Engineer: The target is an AP2/ERF domain-containing protein from a marine sediment metagenome: MYPKWRKHTDRRLPYWRLKVGHFIAEVLDETSDGGKYSGCVYLSNNKIGFTVWHTQKAHRTARQAKVAAFLAIRQECQGVLTLTDHMDTRYY

The starting nanobody, numbered sequentially, is: QVQLQESGGGLVQAGGSLRLSCAASGIDISYNNMAWYRQTPGKQRERIAIIFNNGDINYVDSVKGRFTISRDDAKNTMYLQMNSLIPEDTAVYYCNLRRSTDDYLDDFWGRGTQVTVSS

Folding the sequences together gives this model.
Amino acid sequence: MYPKWRKHTDRRLPYWRLKVGHFIAEVLDETSDGGKYSGCVYLSNNKIGFTVWHTQKAHRTARQAKVAAFLAIRQECQGVLTLTDHMDTRYY
Amino acid sequence: QVQLQESGGGLVQAGGSLRLSCAASGIDISYNNMAWYRQTPGKQRERIAIIFNNGDINYVDSVKGRFTISRDDAKNTMYLQMNSLIPEDTAVYYCNLRRSTDDYLDDFWGRGTQVTVSS
């Protein structure tokens, strides 16, 4: 099953969530507060997400924020692959 | 139960300073993103500052260089230092605490504190 963005309206501001393994991406619709769309990516410890990325400048559309958050997850995963590709077995 | 209590608002002359506090109970702020919002009558509420649970900080342009967000995890309290105040800063200031979990987003709000900046 492929991860999909799910929209939520159960809080004051609408938001979207995407879960990919232990990553949680959220895009917040702040337009009712005079803002734009912001994104945040968390790494979960199976209970609470700890921020590993967030938008520096809010995006004009939810789609742009979703793409940015998804690319941030990809970059985190690529970093792990690159690091483990260079691991020396003397440490095991 | 989670409660957020703002304090430190009041009347101040233009050019002055105020320090707002948001004391949290029932939740550990160190695992949360926390923000300050403000709202004037007839206008939309706006987020003016946020501190993420990794320590990163963002401001809107209208307050950069004048306002400083911080937190003291040992006191479970967030602060907003407001310097060089102008009449346009007059608003109700709200504390917000937001926590992402595996299943849902927690979203908590204070009651607000009035800040009035006179000419």

Analyst: All structures and outcomes here are computed predictions, not measurements.

Engineer: Binder Asn54 hydrogen-bonds to the backbone of target Thr51, and binder Asp56 to target His54. Does Asn54 to Arg with Asp56 to Gln improve, impair or maintain binding?

Analyst: It is predicted to impair binding severely. No reliable complex emerges, so neither mutation can be singled out.

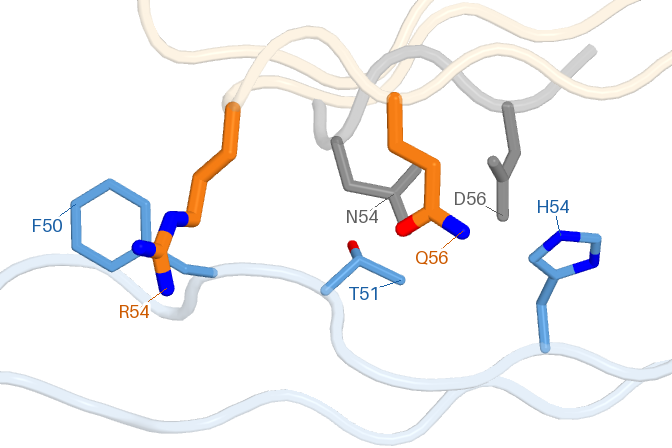
Asn54 to Arg and Asp56 to Gln, with old side chains gray, new ones orange, and target Phe50, Thr51 and His54 blue. Throughout, dashed lines are the polar contacts of just the one model drawn; the text goes by what most predictions agree on, which may be fewer bonds.

Engineer: In CDR3, binder Tyr104 bonds through its backbone to target Arg17. How does Tyr104 to Glu affect binding strength?

Analyst: Predicted strength increases, making this the current lead. The glutamate only grazes target Tyr15 and Arg17, but binder Leu105 gains contacts with target Tyr15 and Glu26, so the loop may settle better.

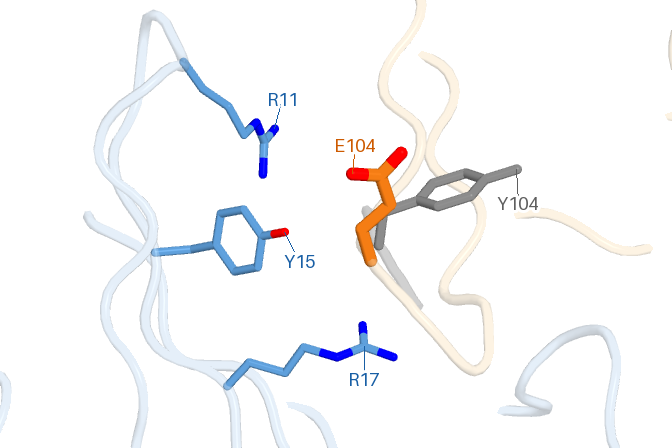
Tyr104 to Glu beside target Tyr15 and Arg17.

Engineer: Binder Asn33 hydrogen-bonds to target Tyr42 and Thr51, and binder Asp102 to target Arg17, Lys19 and Ser44. Would Asn33 to Ser with Asp102 to Asn be preferred?

Analyst: No, the current lead is predicted to bind far better. The binder shifts, and its Asn102 trades the bond to target Arg17 for Asn45 and Asn46. Serine loses both bonds, probably being too short, though either mutation could be responsible.

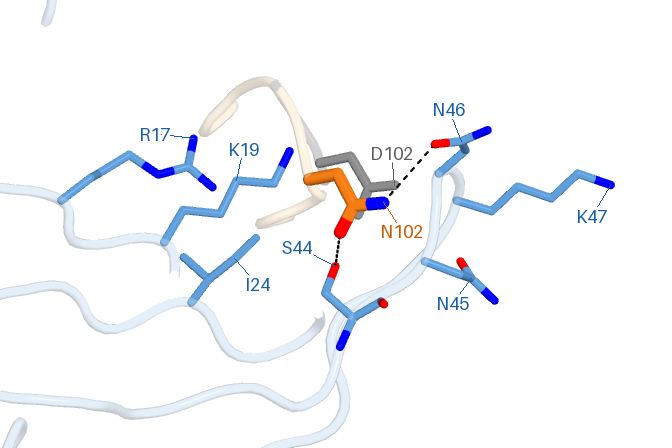
Asp102 to Asn among target Arg17, Lys19, Ser44 and Asn46.

Engineer: In CDR2, binder Asn58 bonds to the backbone of target Thr55. What happens with Asn58 to Ile?

Analyst: Predicted binding stays put, and the mutation is not kept. Isoleucine rests against target His54, perhaps offsetting the lost bond.

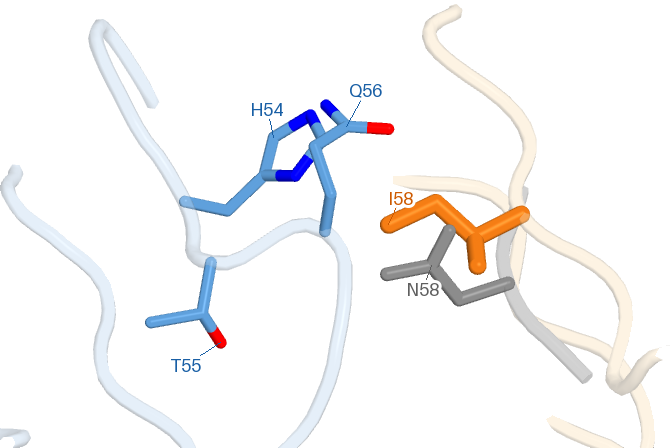
Asn58 to Ile near target His54, Thr55 and Gln56.

Engineer: Binder Phe52 lies against target Cys40, Thr51 and His54, while binder Ser100 bonds to target Glu26 and Gly49. With Phe52 to Leu and Ser100 to Ala, would binding suffer?

Analyst: Yes, predicted binding suffers greatly, with no dependable placement. Losing the aromatic ring, the hydroxyl or both could explain it.

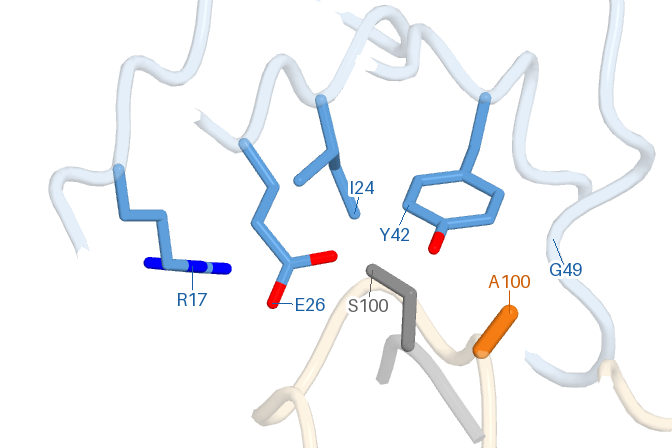
Ser100 to Ala beside target Glu26, Tyr42 and Gly49.

Engineer: Estimate the effect of pairing Phe52 to Leu with Asp102 to Asn, changing that same ring and the partner of target Ser44.

Analyst: Expect greatly impaired binding. Leucine keeps target Thr51 and His54 but misses Cys40, and asparagine loses the bonds to target Arg17 and Ser44. Both loops appear to loosen.

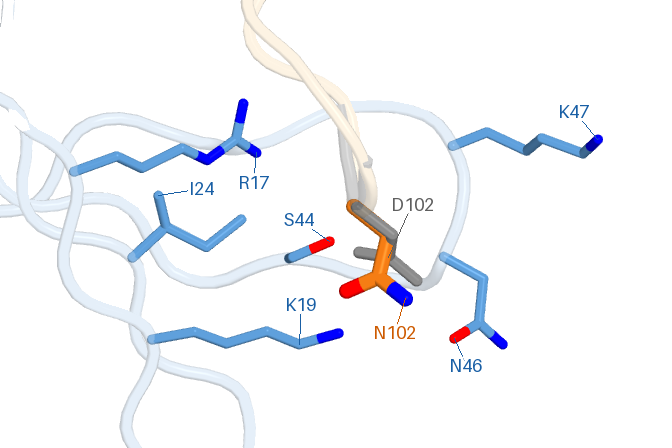
Asp102 to Asn with target Arg17, Lys19, Ser44 and Asn46.

Engineer: Binder Leu105 touches target Tyr15 and Glu26, and binder Phe52 covers target Cys40. What is the impact of Phe52 to Gln with Leu105 to Glu?

Analyst: Computed binding strength drops sharply, leaving no credible pose. Two hydrophobic side chains turn polar, and the new acid might repel target Glu26.

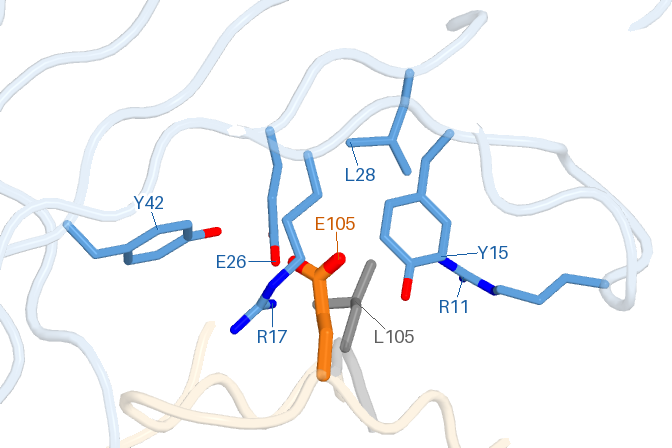
Leu105 to Glu, laid onto the earlier pose, near target Tyr15, Glu26 and Leu28.

Engineer: Binder Asn53 bonds to target Gly49 and Thr51, while binder Glu104 skims target Tyr15 and Arg17. Would Asn53 to Glu with Glu104 to Phe beat the current lead?

Analyst: No, the current lead is expected to bind much better. The mutant cannot be placed reliably. Glutamate lacks asparagine's side-chain donor for backbone carbonyls, but phenylalanine may also contribute.

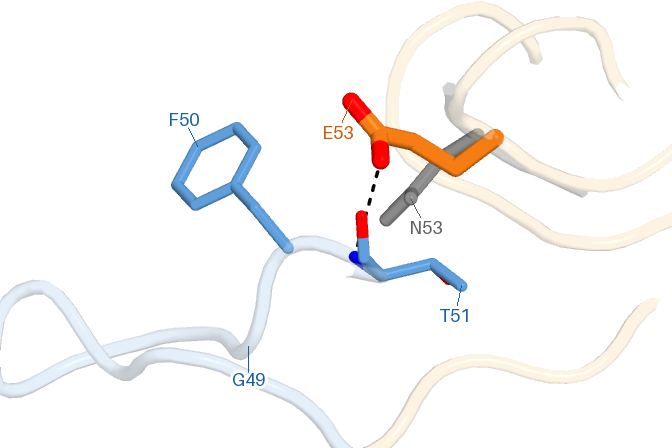
Asn53 to Glu against target Gly49, Phe50 and Thr51.

Engineer: Binder Asp56 bonds to and leans on target His54, and binder Asn58 bonds to target Thr55. What happens with Asp56 to Gln and Asn58 to Arg?

Analyst: Modelled binding decreases. Glutamine keeps the bond but loses the packing. Arginine forms a salt bridge with target Glu30, while binder Arg47 loses its packing there, suggesting competition.

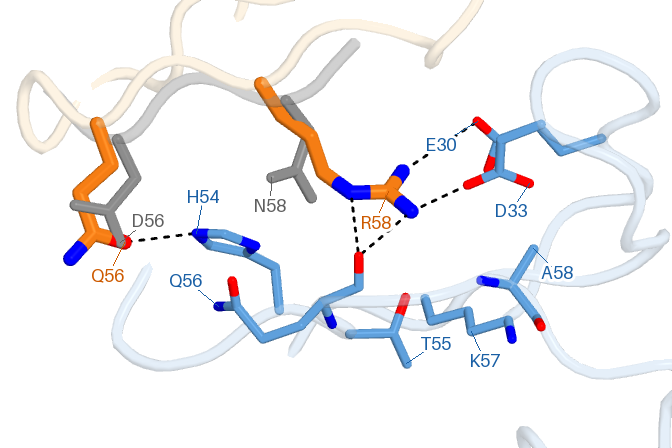
Asp56 to Gln and Asn58 to Arg near target Glu30, His54 and Thr55.

Engineer: Binder Asn33 and Asn54 bond to target Thr51, binder Arg99 touches target Ile48, and binder Asp102 bonds to target Ser44. Would binding suffer with Asn33 to Trp, Asn54 to Gln, Arg99 to Ile and Asp102 to Ser?

Analyst: Yes, heavily, in the prediction. No trustworthy complex forms. Tryptophan may crowd a small polar site, but the four effects are inseparable.

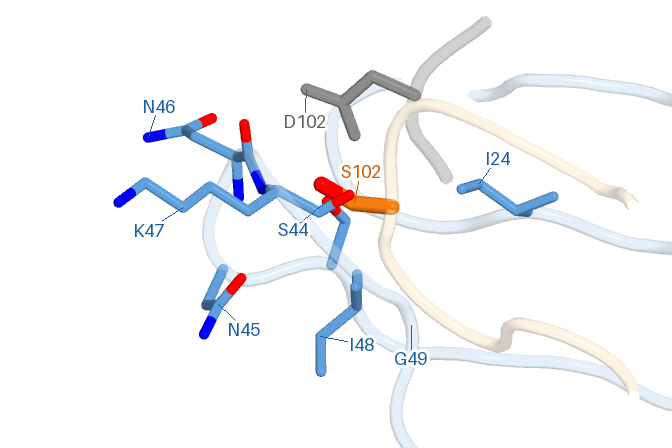
Asp102 to Ser, laid onto the earlier pose, near target Ser44, Asn46 and Lys47.

Engineer: Binder Asn53 spans target Gly49, Phe50 and Thr51, and binder Asp107 touches target Arg11. What is your estimate for Asn53 to Thr with Asp107 to Tyr?

Analyst: Binding is predicted to weaken. Tyrosine finds target Leu13 and Leu28, but threonine holds only target Thr51, and binder Ser100 loses its backbone bond to target Gly49. The looser hold on that strand may outweigh the new packing.

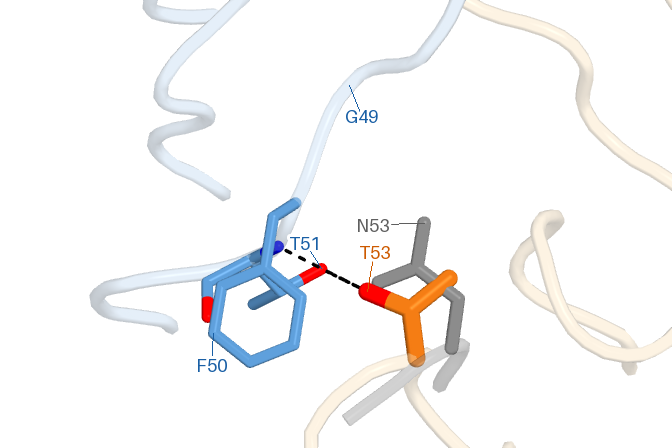
Asn53 to Thr beside target Gly49, Phe50 and Thr51.

Engineer: That asparagine bonds to the backbone of target Gly49 and to both backbone and side chain of Thr51. What impact does Asn53 to Gln have alone?

Analyst: Predicted strength falls steeply. Glutamine still touches target Phe50, but of those bonds only the one to the Thr51 backbone survives. An extra methylene apparently puts the same amide out of position.

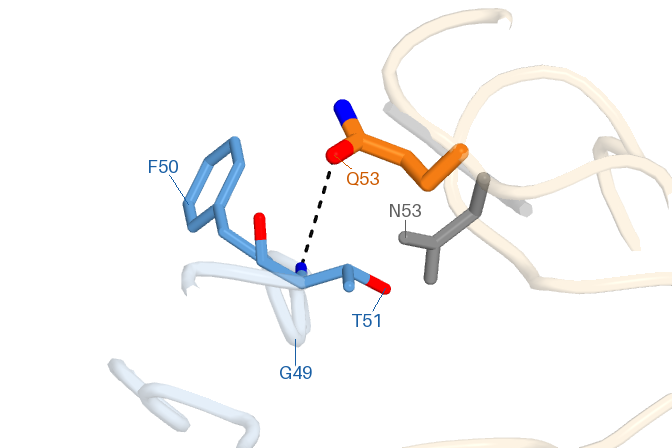
Asn53 to Gln beside target Gly49, Phe50 and Thr51.

Engineer: Binder Asp102 bonds to target Arg17, Lys19 and Ser44, and binder Asp107 meets target Arg11. Would Asp102 to Tyr with Asp107 to Arg be preferred?

Analyst: Yes, it is predicted to bind better and becomes the current lead, retaining Glu104. Tyrosine bonds to the same partners through backbone contacts and lies against target Lys19, Ile24 and Asn46. Arginine forms a salt bridge with target Asp10 and touches Leu28. Broader packing, charge pairing or both may help.

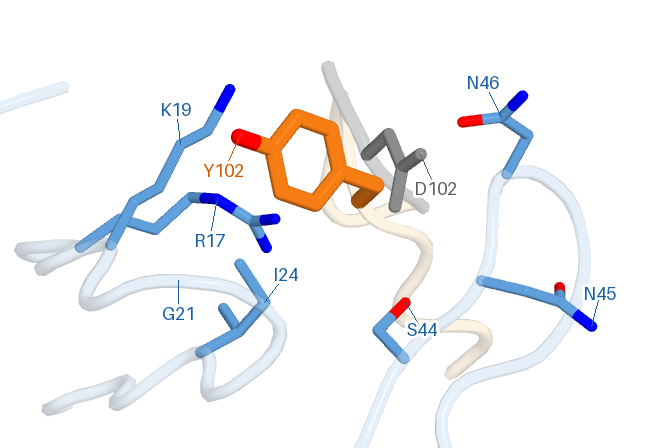
Asp102 to Tyr among target Lys19, Ile24, Ser44 and Asn46.

Engineer: In CDR1, binder Asn33 now bonds to target Thr51. What happens with Asn33 to Arg?

Analyst: Predicted binding decreases drastically, with no convincing arrangement. A long, charged side chain probably cannot fit where the small amide sits.

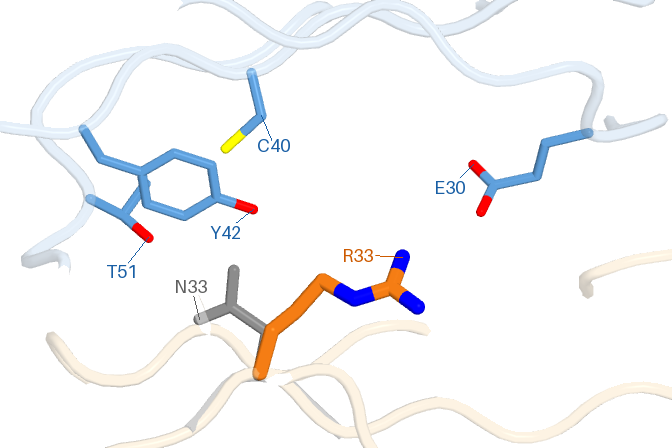
Asn33 to Arg, laid onto the earlier pose, near target Cys40, Tyr42 and Thr51.

Engineer: Binder Asp103 only brushes target Arg17 and Lys19. Would Asp103 to Trp hurt binding?

Analyst: Yes, expected binding suffers badly, and the pose becomes uncertain. Such light contacts do not explain this, though an acid may suit those basic neighbours, or tryptophan may distort the loop.

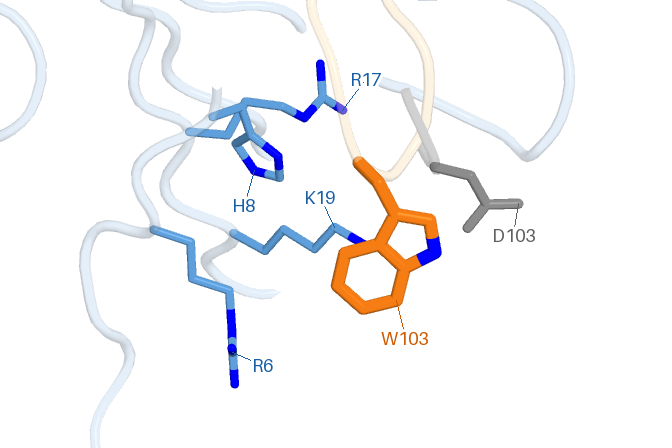
Asp103 to Trp, laid onto the earlier pose, near target Arg17 and Lys19.

Engineer: Binder Tyr102 rests on target Lys19, Ile24 and Asn46. Does Tyr102 to Trp improve, impair or maintain binding?

Analyst: It is predicted to maintain binding, so tyrosine stays. Tryptophan also reaches target His22 and Lys47, but tyrosine may already cover the useful surface.

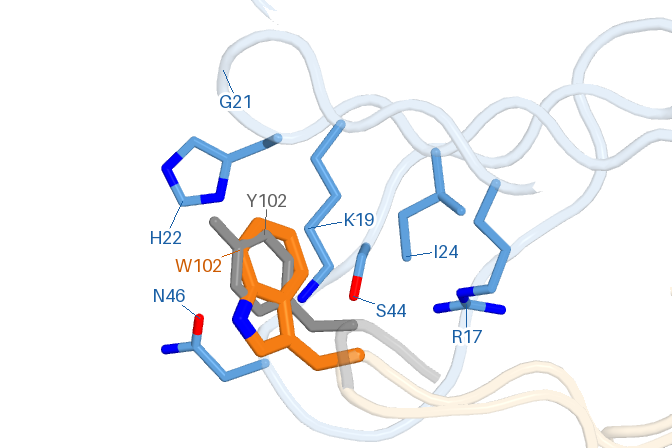
Tyr102 to Trp among target Lys19, His22, Ile24 and Asn46.

Engineer: Binder Asn58 bonds to the backbone of target Thr55 and Gln56. Binder Asp103 and Glu104 graze target Arg17, and binder Asp106 has no lasting contact. What is the impact of Asn58 to Leu, Asp103 to Glu, Glu104 to Arg and Asp106 to Glu?

Analyst: Predicted strength increases, and all four are kept. Leucine sits against target His54 and Gln56, while the other three make little or no contact. Binder Thr101 and Tyr102 gain packing with target Asn46 and Asn45, respectively, suggesting a loop adjustment. No single mutation earns the credit, but position 104 evidently need not be acidic.

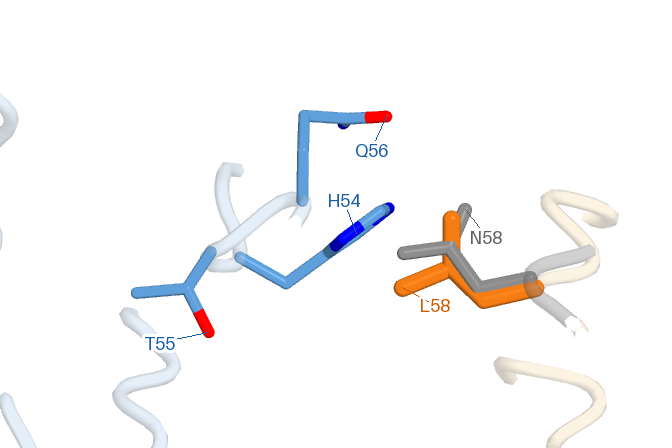
Asn58 to Leu beside target His54, Thr55 and Gln56.

Engineer: Which design is best overall?

Analyst: That last mutant, predicted to bind far better than the start, with a confidently modelled interface: QVQLQESGGGLVQAGGSLRLSCAASGIDISYNNMAWYRQTPGKQRERIAIIFNNGDILYVDSVKGRFTISRDDAKNTMYLQMNSLIPEDTAVYYCNLRRSTYERLERFWGRGTQVTVSS

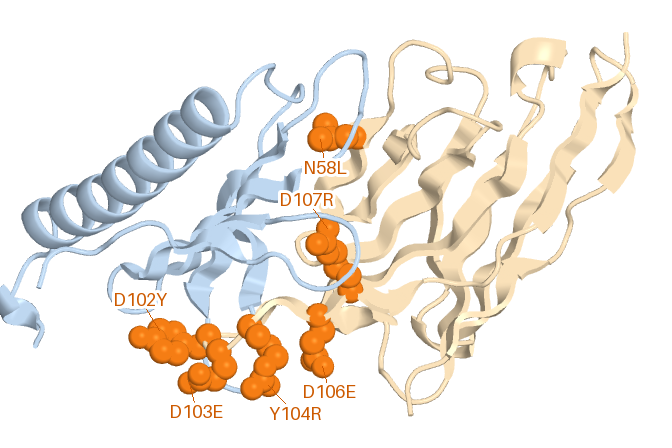
The final complex, with the target pale blue, the binder pale orange and side chains differing from the start as orange spheres.

Engineer: What does this target want from a binder?

Analyst: The predictions favor compact hydrogen-bonding groups along the target strand from Gly49 to Thr51, especially binder Asn33 and Asn53. They also support keeping binder Phe52 and Leu105 for packing, and Asn54, Asp56 and Ser100 for hydrogen bonds, although that evidence comes from combined mutations.

Favored designs put an aromatic ring at binder position 102, against target Lys19 and Ile24, together with arginine at 107. Binder position 58 accepts an aliphatic side chain beside target His54, 103 stays acidic, and 104 accommodates glutamate or arginine.

The clearest things to avoid in the binder are arginine at 33, a longer side chain at 53, and tryptophan at 103, even though that position scarcely touches the target.